# Side-chain swaps in a nanobody designed against 7,8-dihydroneopterin aldolase

The target was 7,8-dihydroneopterin aldolase from unclassified Candidatus Melainabacteria.

Target sequence: MSSIELKESTNHIEKPLNKKVKCTAINVHNIPCYCSIGIHSEEKKLGQKLFIDVHVDVASDKLTNSDDINDTFSYVDIYKTVQRIAQSKPHSLIETLAEDLALSFLQHSFVLKARVIVRKPHIPFPEFQGDVSVEVERTK

Starting nanobody, numbered sequentially along the chain: QVQLVESGGGLVQPGRSLRLSCAASGYPVDILNIAWYRQAPGKQRELVASITGEGSIKYADSVKGRFTISRDNGKNTVYLQMNSLKPEDTAVYYCNVEYLDYWGQGTQVTVSS

Structure prediction before any mutation:
């Protein structure tokens, strides 16, 4: 029991890295996404163009130890993930989309941190010319 | 926060079937990479089956053809259908979000005469 519990505790709680891990940031800015977003049914039916920034820190040794595309994590993976998650279901809030995106990136062995910014460029406030964004940052 | 709750374990005779459920909360199950692991007494935890958010499925060789992993997005649940159960399938079964430290509490499966 105790040896099993020790193994379970070790497996359930990832050990902090014992050494400093060199990180490479991969950034993809201004990913356009037409998404069903919003609370109102008309807003959802028409869809909205959103812009998404993704910033991921990946373990550098996973990027440089193999020149095999299948062993890497790249900006193509980021773009595809954004399109898949944003199109998987309607979202009522951009906060939920940002959270879902961040979690999805963290489910890669190479990814140590994910920061996602979702920007909504058209806000129907009188005389408002700005945009609204939500930023989510999550680490393993 | 992801919370995972396993259910469906029990005591069954060899050759019978069980279906395990992994109910997820906090996130839609179709963005989670969910895996079933099992751990028998005195052994290391081993992968049994997995399904990615995209729908890609893997099985351990020891269970191929007998076990089926599936997902119901409406119930936010991943299932493990275990057919033709053998005594060596006896273990605590856990579900997990791959590469993240989100685990269920485990459900006991015992296959015995």
């Amino acid at each position: 029991m105790s040896s099993i519990e020790l193994k379970e505790s070790t497996n359930h709680i990832e050990k902090p890295l014992n050494k400093k891990v060199k990180c490479t940031a991969i950034n993809v800015h201004n990913i356009p996404c037409y998404c069903s977003i919003g609370i109102h049914s008309e807003e959802k039916k028409l869809g909205q163009k959103l812009f998404i920034d993704v910033h991921v820190d990946v373990a550098s040794d996973k990027l440089t130890n193999s020149d095999d595309i299948n062993d890497t994590f790249s900006y193509v993976d980021i773009y595809k993930t954004v399109q898949r998650i944003a199109q998987s279901k309607p979202h009522s809030l951009i906060e939920t989309l940002a959270e879902d995106l961040a979690l999805s990136f963290l489910q890669h062995s190479f990814v140590l941190k994910a920061r996602v910014i979702v920007r909504k460029p058209h806000i129907p406030f009188p005389e408002f010319q700005g945009d609204v964004s939500v930023e989510v940052e999550r680490t393993k | 926060q992801v919370q995972l709750v396993e259910s469906g374990g029990g005591l069954v005779q060899p050759g019978r079937s069980l279906r395990l459920s992994c109910a997820a909360s906090g996130y839609p199950v179709d963005i989670l990479n969910i895996a079933w692991y099992r751990q028998a007494p005195g052994k290391q935890r081993e992968l049994v089956a997995s399904i990615t958010g995209e729908g890609s499925i893997k099985y351990a060789d020891s269970v191929k053809g007998r076990f089926t992993i599936s997902r119901d997005n409406g119930k936010n649940t991943v299932y493990l259908q275990m057919n033709s159960l053998k005594p060596e399938d006896t273990a605590v079964y856990y579900c997990n979000v791959e590469y993240l430290d989100y685990w269920g509490q485990g459900t006991q499966v015992t296959v015995s005469s």

All structures and outcomes here came from computational prediction, and none was measured in an assay.

1. The binder swaps L100Q and Y102W together caused a large decrease in predicted affinity relative to the starting design, which served as the reference. In CDR3, L100 had rested against target L103, L106, Q107 and K140, while Y102 had only grazed target L103. The variant could not be placed reliably on the target, so its new contacts were unknown. Either a polar amide among leucines or a bulkier ring could have been responsible, and neither swap was kept.

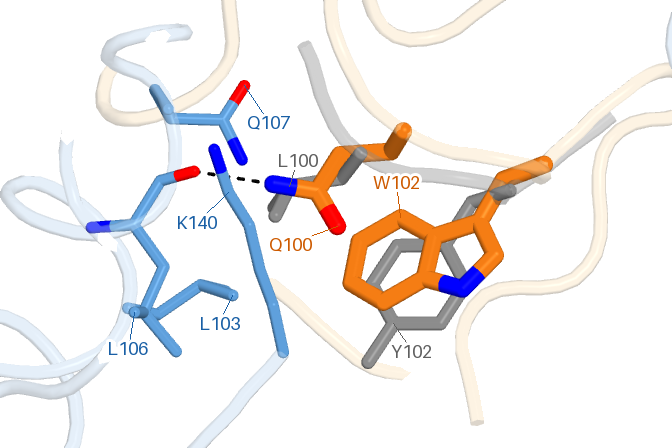
Binder swaps L100Q and Y102W near target L103, L106, Q107 and K140, with old side chains in gray, new ones in orange and target residues in blue. Here and below, any dashes link polar atoms that lie close in one sampled model; the text goes by what most predictions agree on, which may be fewer bonds.

2. With I31R and Y99I, the nanobody was predicted to bind far worse. Binder I31, in CDR1, had packed against target I85 and D100 and made a hydrogen bond from its backbone to target Q107. Binder Y99, in CDR3, had lain along target Q107, H108 and S109. No dependable pose emerged. The pair put a long, charged side chain at a packing position and removed an aromatic ring, but their effects could not be separated.

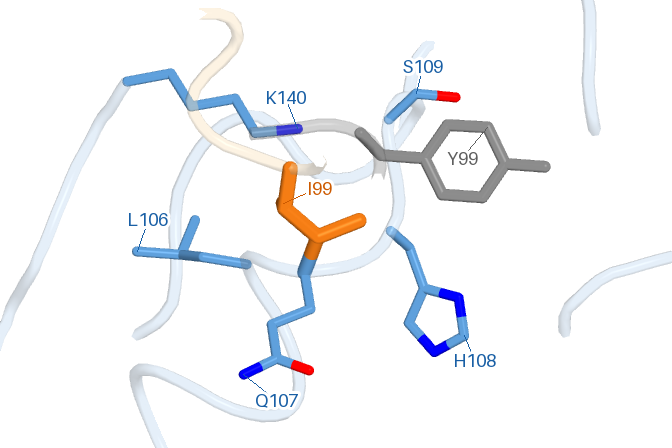
The Y99I swap beside target L106, Q107, H108, S109 and K140.

3. Y27F, in CDR1, made the modelled interaction much weaker. Binder Y27 had hydrogen-bonded to target E99 and packed against target E99 and L103. Phenylalanine keeps the ring and lacks only the hydroxyl, yet the model no longer settled on a binding mode. The ring may have been poorly suited to lying beside a carboxylate without its polar tip, although this did not show that the hydrogen bond itself was required.

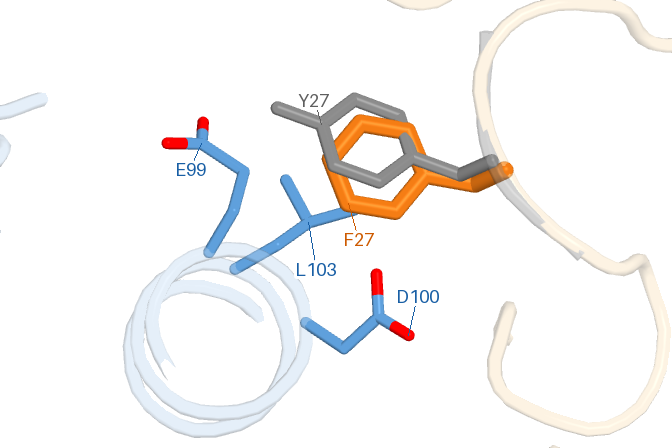
Y27F near target E99, D100 and L103, with the variant laid onto the earlier design's pose.

4. L100Q alone was expected to give a far weaker binder. The leucine's contacts with target L103, L106, Q107 and K140 gave way to an uncertain pose, as in variant 1, so this swap was harmful even without Y102W. Two target leucines and the aliphatic part of a lysine offer a largely nonpolar surface, where glutamine probably gained too little to pay for shedding water.

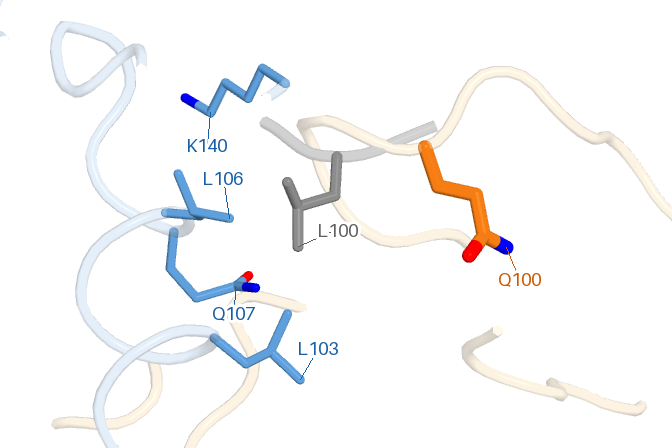
L100Q beside target L103, L106, Q107 and K140.

5. Predicted affinity decreased sharply with V97L, in CDR3. Binder V97 had packed against Q107, on a target helix, and the leucine variant had no trustworthy placement. Both side chains are hydrophobic, which suggested a problem of shape. Leucine is longer and branches farther from the backbone, so it may have crowded the target glutamine or disturbed the binder's loop.

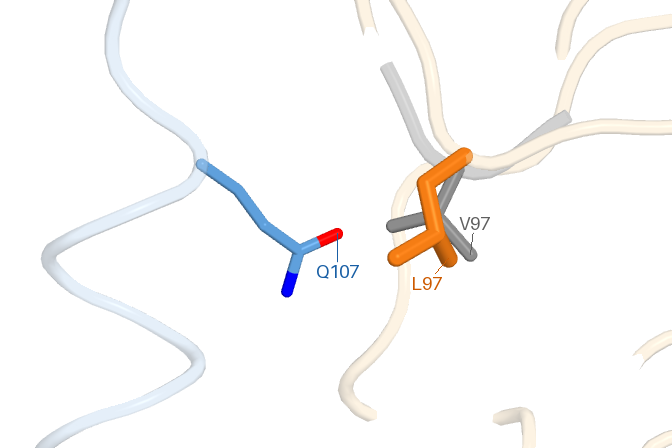
V97L next to target Q107, with the variant laid onto the earlier design's pose.

6. The Y99H variant was predicted to bind more tightly and became the reference. Like the tyrosine, binder H99 packed against target Q107, H108 and S109, where a helix runs into a loop. The pose shifted, and the backbone of H99 gained a hydrogen bond to target K140. The smaller, more polar ring may have let CDR3 settle more comfortably against this polar stretch.

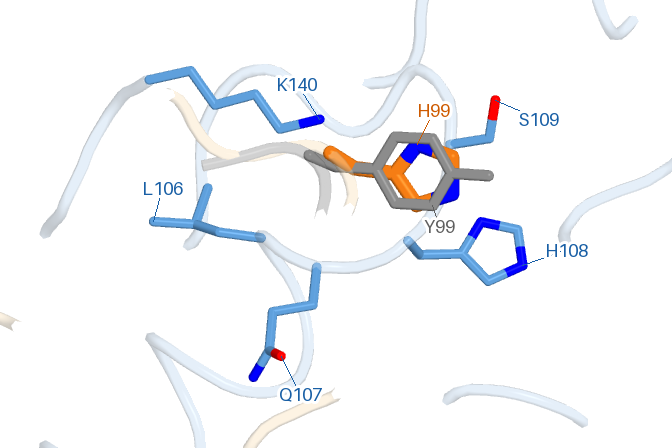
Y99H among target L106, Q107, H108, S109 and K140.

7. D30P, in CDR1, greatly weakened the modelled interaction. Binder D30 had made only glancing contact with target R84 and K89, and the variant yielded no reliable pose. Such marginal contacts did not explain so large a change. Proline restricts the backbone and removes its amide hydrogen, which might have displaced the neighboring I31, and the swap also removed a negative charge near two basic target residues.

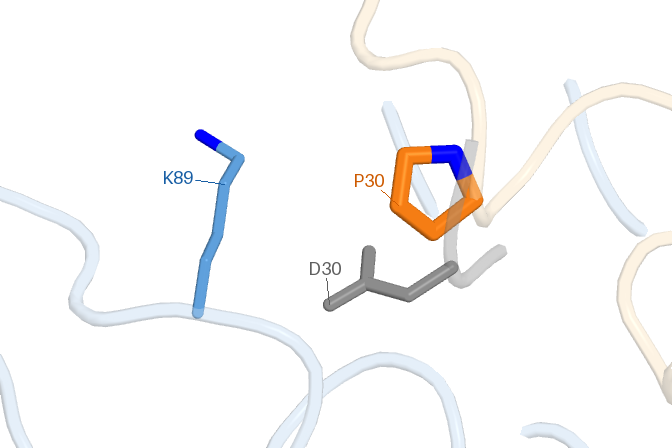
D30P near target K89.

8. After the CDR2 swap E54K, the nanobody was predicted to bind worse. Binder E54 had packed against target R84 and formed a salt bridge with it. Lysine preserved the packing but lost the salt bridge. The likely cost was the replacement of an attractive charge pair with two positive charges side by side.

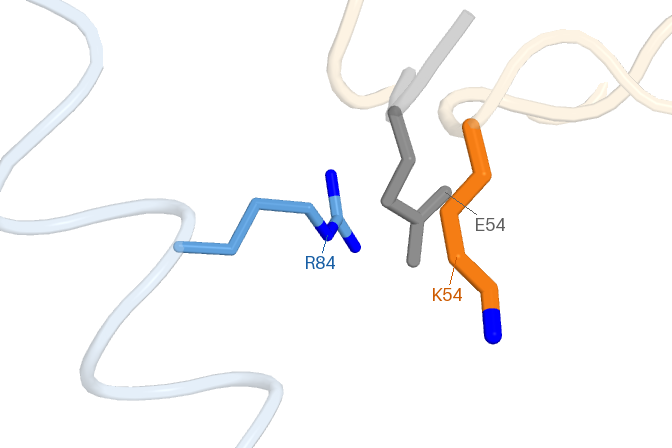
E54K beside target R84.

9. L100P left predicted affinity about the same, and the reference was retained. Binder L100 had been touching target L106, Q107 and K140, whereas proline met target L103 in a shifted pose. Binder I31 and L32 also gained packing on target L103, and binder N33 bonded to the backbone of target Q107. In exchange, the backbone bond from I31 to Q107 was lost, along with the packing of binder E54 on target R84 and binder V97 on Q107. Gains and losses apparently balanced, and the contrast with glutamine suggested that nonpolar character mattered more here than leucine's exact shape.

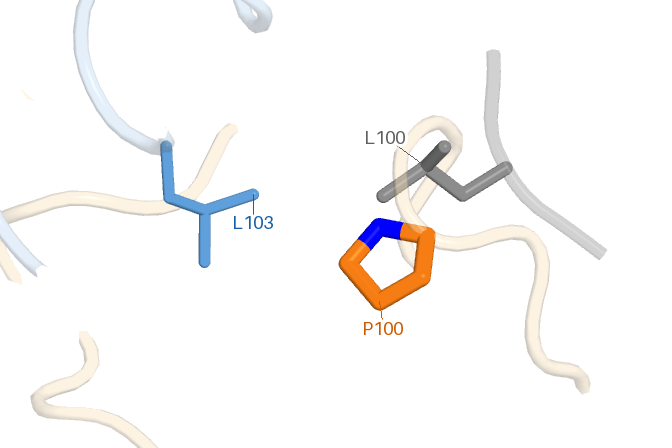
L100P near target L103, with the old binder laid onto the new pose.

10. G53Q, in CDR2, increased predicted affinity and was carried forward with Y99H as the new reference. Glycine, having no side chain, had scarcely reached target R84. Binder Q53 packed against target R84 and S104, hydrogen-bonded to both, and also bonded to the backbone of S104. An amide can both donate and accept hydrogen bonds, which probably suited it to bridging these polar helical residues.

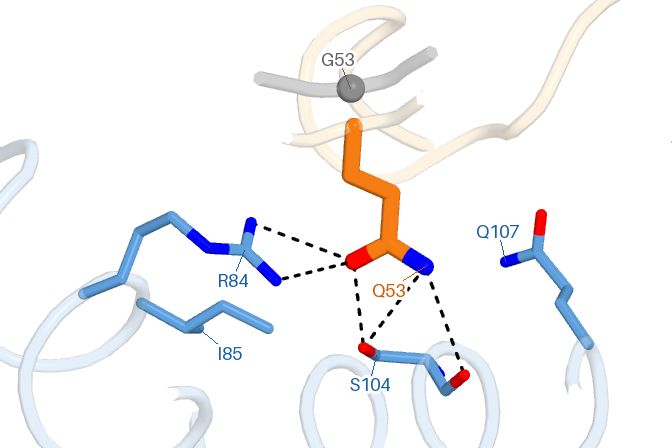
G53Q among target R84, I85, S104 and Q107.

11. A variant combining I31N and E98N was predicted to bind much more weakly. Binder I31 had packed on target I85 and D100, with its backbone bonded to target Q107, while binder E98, in CDR3, had merely brushed Q107. The new complex could not be modelled with confidence. Loss of the isoleucine's nonpolar packing was a plausible cause, but here, as in variant 2, position 31 did not change alone.

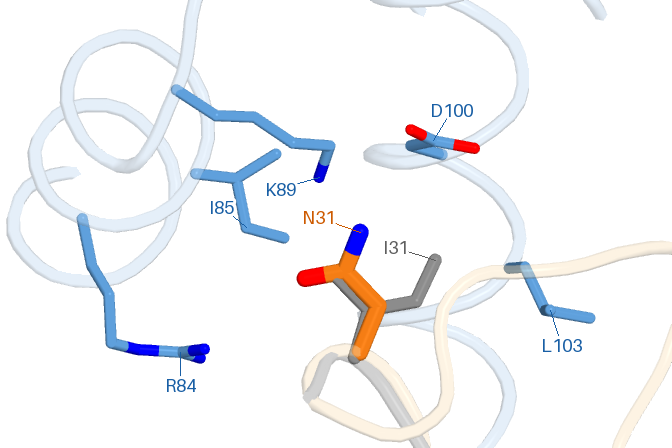
I31N near target R84, I85, K89, D100 and L103, with the variant laid onto the earlier design's pose.

12. E98L with H99S was expected to make a much weaker binder. Binder E98 had been at the fringe of target Q107, and leucine found no consistent target contact. Binder S99 still packed on Q107 and hydrogen-bonded to the backbone of target L106 and Q107, but it lacked the histidine's packing on target H108 and S109. Elsewhere, binder I31 and L32 gained contact with target L103, while I31 lost its backbone bond to Q107 and binder V97 lost its packing there. The new contacts seemed a poor exchange for the old, though neither swap could be singled out.

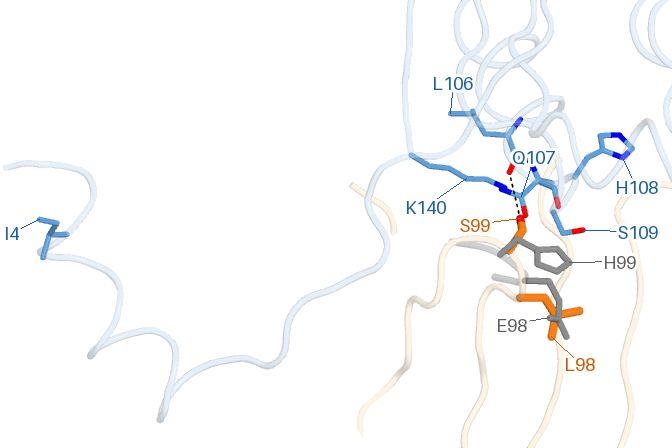
H99S and E98L with target I4, L106, Q107, H108, S109 and K140.

13. With Y27A and E98Q, the modelled interaction got stronger, and both swaps entered the reference. Alanine gave up the tyrosine's hydrogen bond and packing with target E99 and barely reached target L103. Binder Q98, like the glutamate before it, only skimmed target Q107. Binder L32 gained packing on L103 as binder L100 lost it. These contacts did not readily explain the gain, and neither swap was tested alone. The bond to target E99 was evidently dispensable in this background, so the outcome of Y27F could not be read as a general need for it.

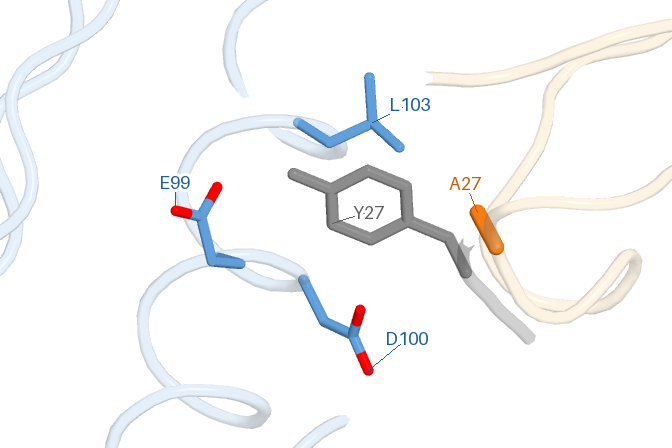
Y27A near target E99, D100 and L103.

14. Predicted affinity was essentially unchanged by E54Y, which was not adopted. Binder Y54 lost the glutamate's salt bridge to target R84 but still packed on that arginine, and it added packing and a hydrogen bond with target H108. These contacts may have made up for the missing charge pair. Unlike the lysine in variant 8, tyrosine also brought no positive charge to the arginine.

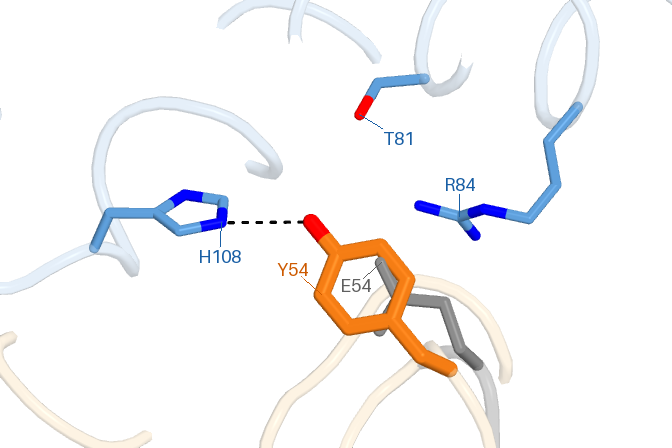
E54Y among target T81, R84 and H108.

15. The Q53E variant was predicted to bind far worse. Binder Q53 had hydrogen-bonded to target R84 and S104 and packed on S104, but with glutamate no convincing pose was found. A carboxylate might seem a natural partner for arginine, yet it cannot donate a hydrogen bond as the amide can, and it is costly to bury. Since the two side chains are nearly the same shape, the site probably favored the neutral amide's chemistry.

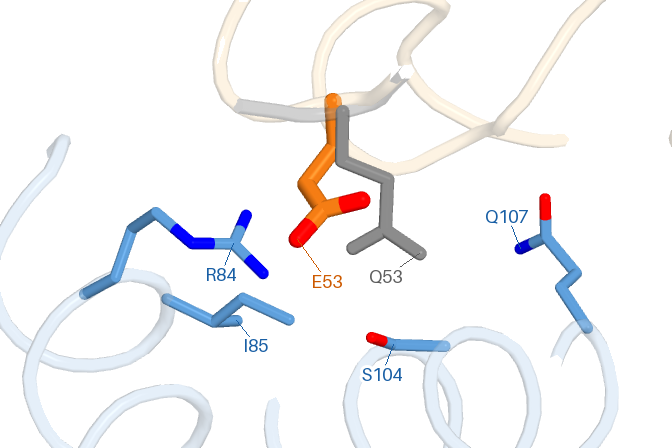
Q53E near target R84, I85, S104 and Q107, with the variant laid onto the earlier design's pose.

16. A large decrease in predicted affinity followed V97S. Binder S97 replaced the valine's packing on target Q107 with a hydrogen bond to it. The pose shifted, and binder I31 gained packing on target L103 but lost its backbone bond to Q107. Together with V97L, this suggested that the position called for a compact nonpolar side chain, with leucine too long and serine too small or too polar.

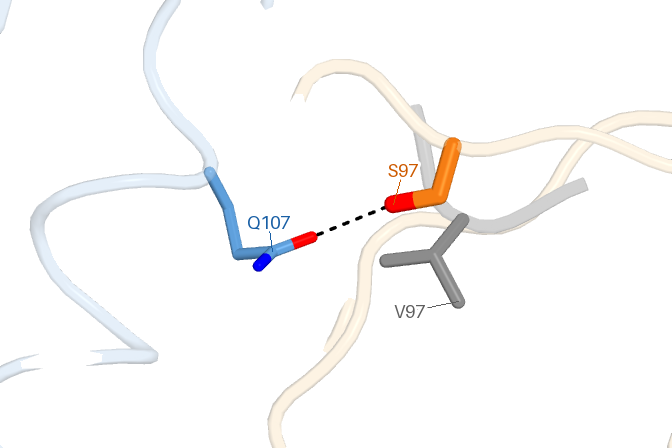
V97S next to target Q107.

17. D30Y and D101W together weakened the modelled interaction. Both binder aspartates had been peripheral, D30 near target R84 and K89, and D101, in CDR3, near target L6. In a shifted pose, Y30 packed on target S88 and K89, and W101 on target K15. The added packing did not account for the decline. Removing two negative charges or moving the binder to fit two large rings may have cost more than the rings contributed, and the pair was discarded.

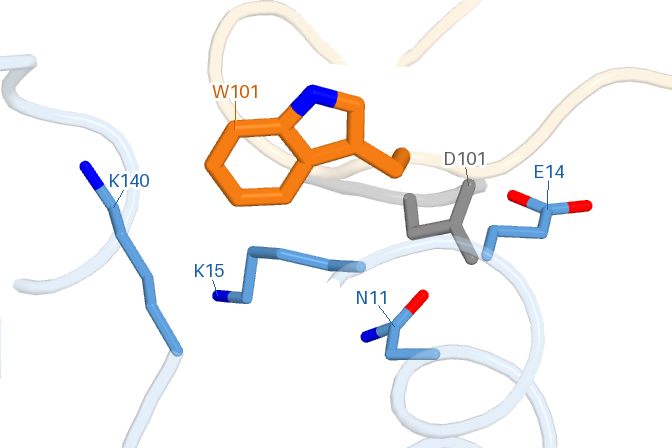
D101W near target N11, E14, K15 and K140, with the old binder laid onto the new pose.

18. H99Y, which restored the original residue, was predicted to bind more weakly, so histidine stayed. Both rings packed on target Q107, H108 and S109. The pose shifted, and binder N33 gained a hydrogen bond to the backbone of Q107, so no lost contact explained the result. It nevertheless agreed with variant 6: histidine was preferred to tyrosine in two different backgrounds, perhaps because its smaller ring allowed a better overall fit.

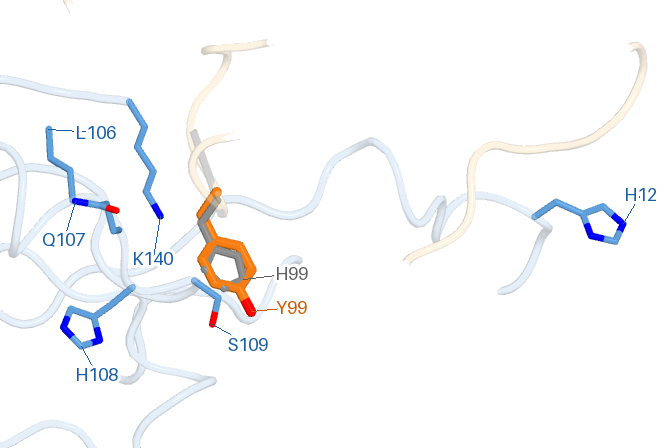
H99Y with target H12, L106, Q107, H108, S109 and K140.

The best design overall was variant 13, carrying Y27A, G53Q, E98Q and Y99H. It had a confidently modelled interface and was predicted to bind far better than the starting nanobody.

Final sequence: QVQLVESGGGLVQPGRSLRLSCAASGAPVDILNIAWYRQAPGKQRELVASITQEGSIKYADSVKGRFTISRDNGKNTVYLQMNSLKPEDTAVYYCNVQHLDYWGQGTQVTVSS

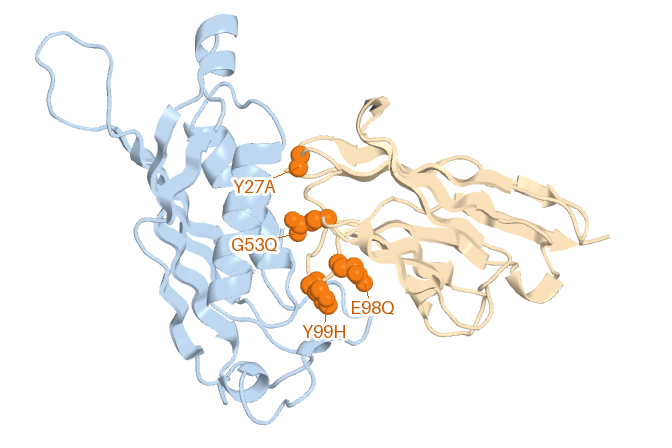
The whole final complex, with the target in pale blue, the binder in pale orange and the side chains that differ from the start as orange spheres.

The predictions favored a binder that surrounded target Q107 and its neighbors. In CDR3, that meant a compact valine at 97 against Q107, a histidine at 99 along target Q107, H108 and S109, and a nonpolar residue at 100, where leucine met target L106, Q107 and K140 and proline did about as well. In CDR1, binder P28 packed on target K89, I31 on target I85 and D100, and L32 on target L103, while the backbones of I31 and N33 bonded to Q107. These CDR1 residues were never changed alone, so their side-chain preferences remained less certain. In CDR2, the predictions favored a neutral amide at 53, bridging target R84 and S104, and either glutamate or tyrosine at 54 against R84. Alanine at 27 and glutamine at 98 were supported only as a pair.

The predictions argued against leucine or serine at binder position 97, glutamine at 100, glutamate at 53, a positive charge at 54, proline at 30 and phenylalanine at 27. They also disfavored large rings placed together at 30 and 101, and both paired swaps that made 31 polar. Extra contacts did not by themselves raise predicted affinity, and every variant in which a pose showed the backbone bond from binder I31 to target Q107 being lost was at best level with its reference.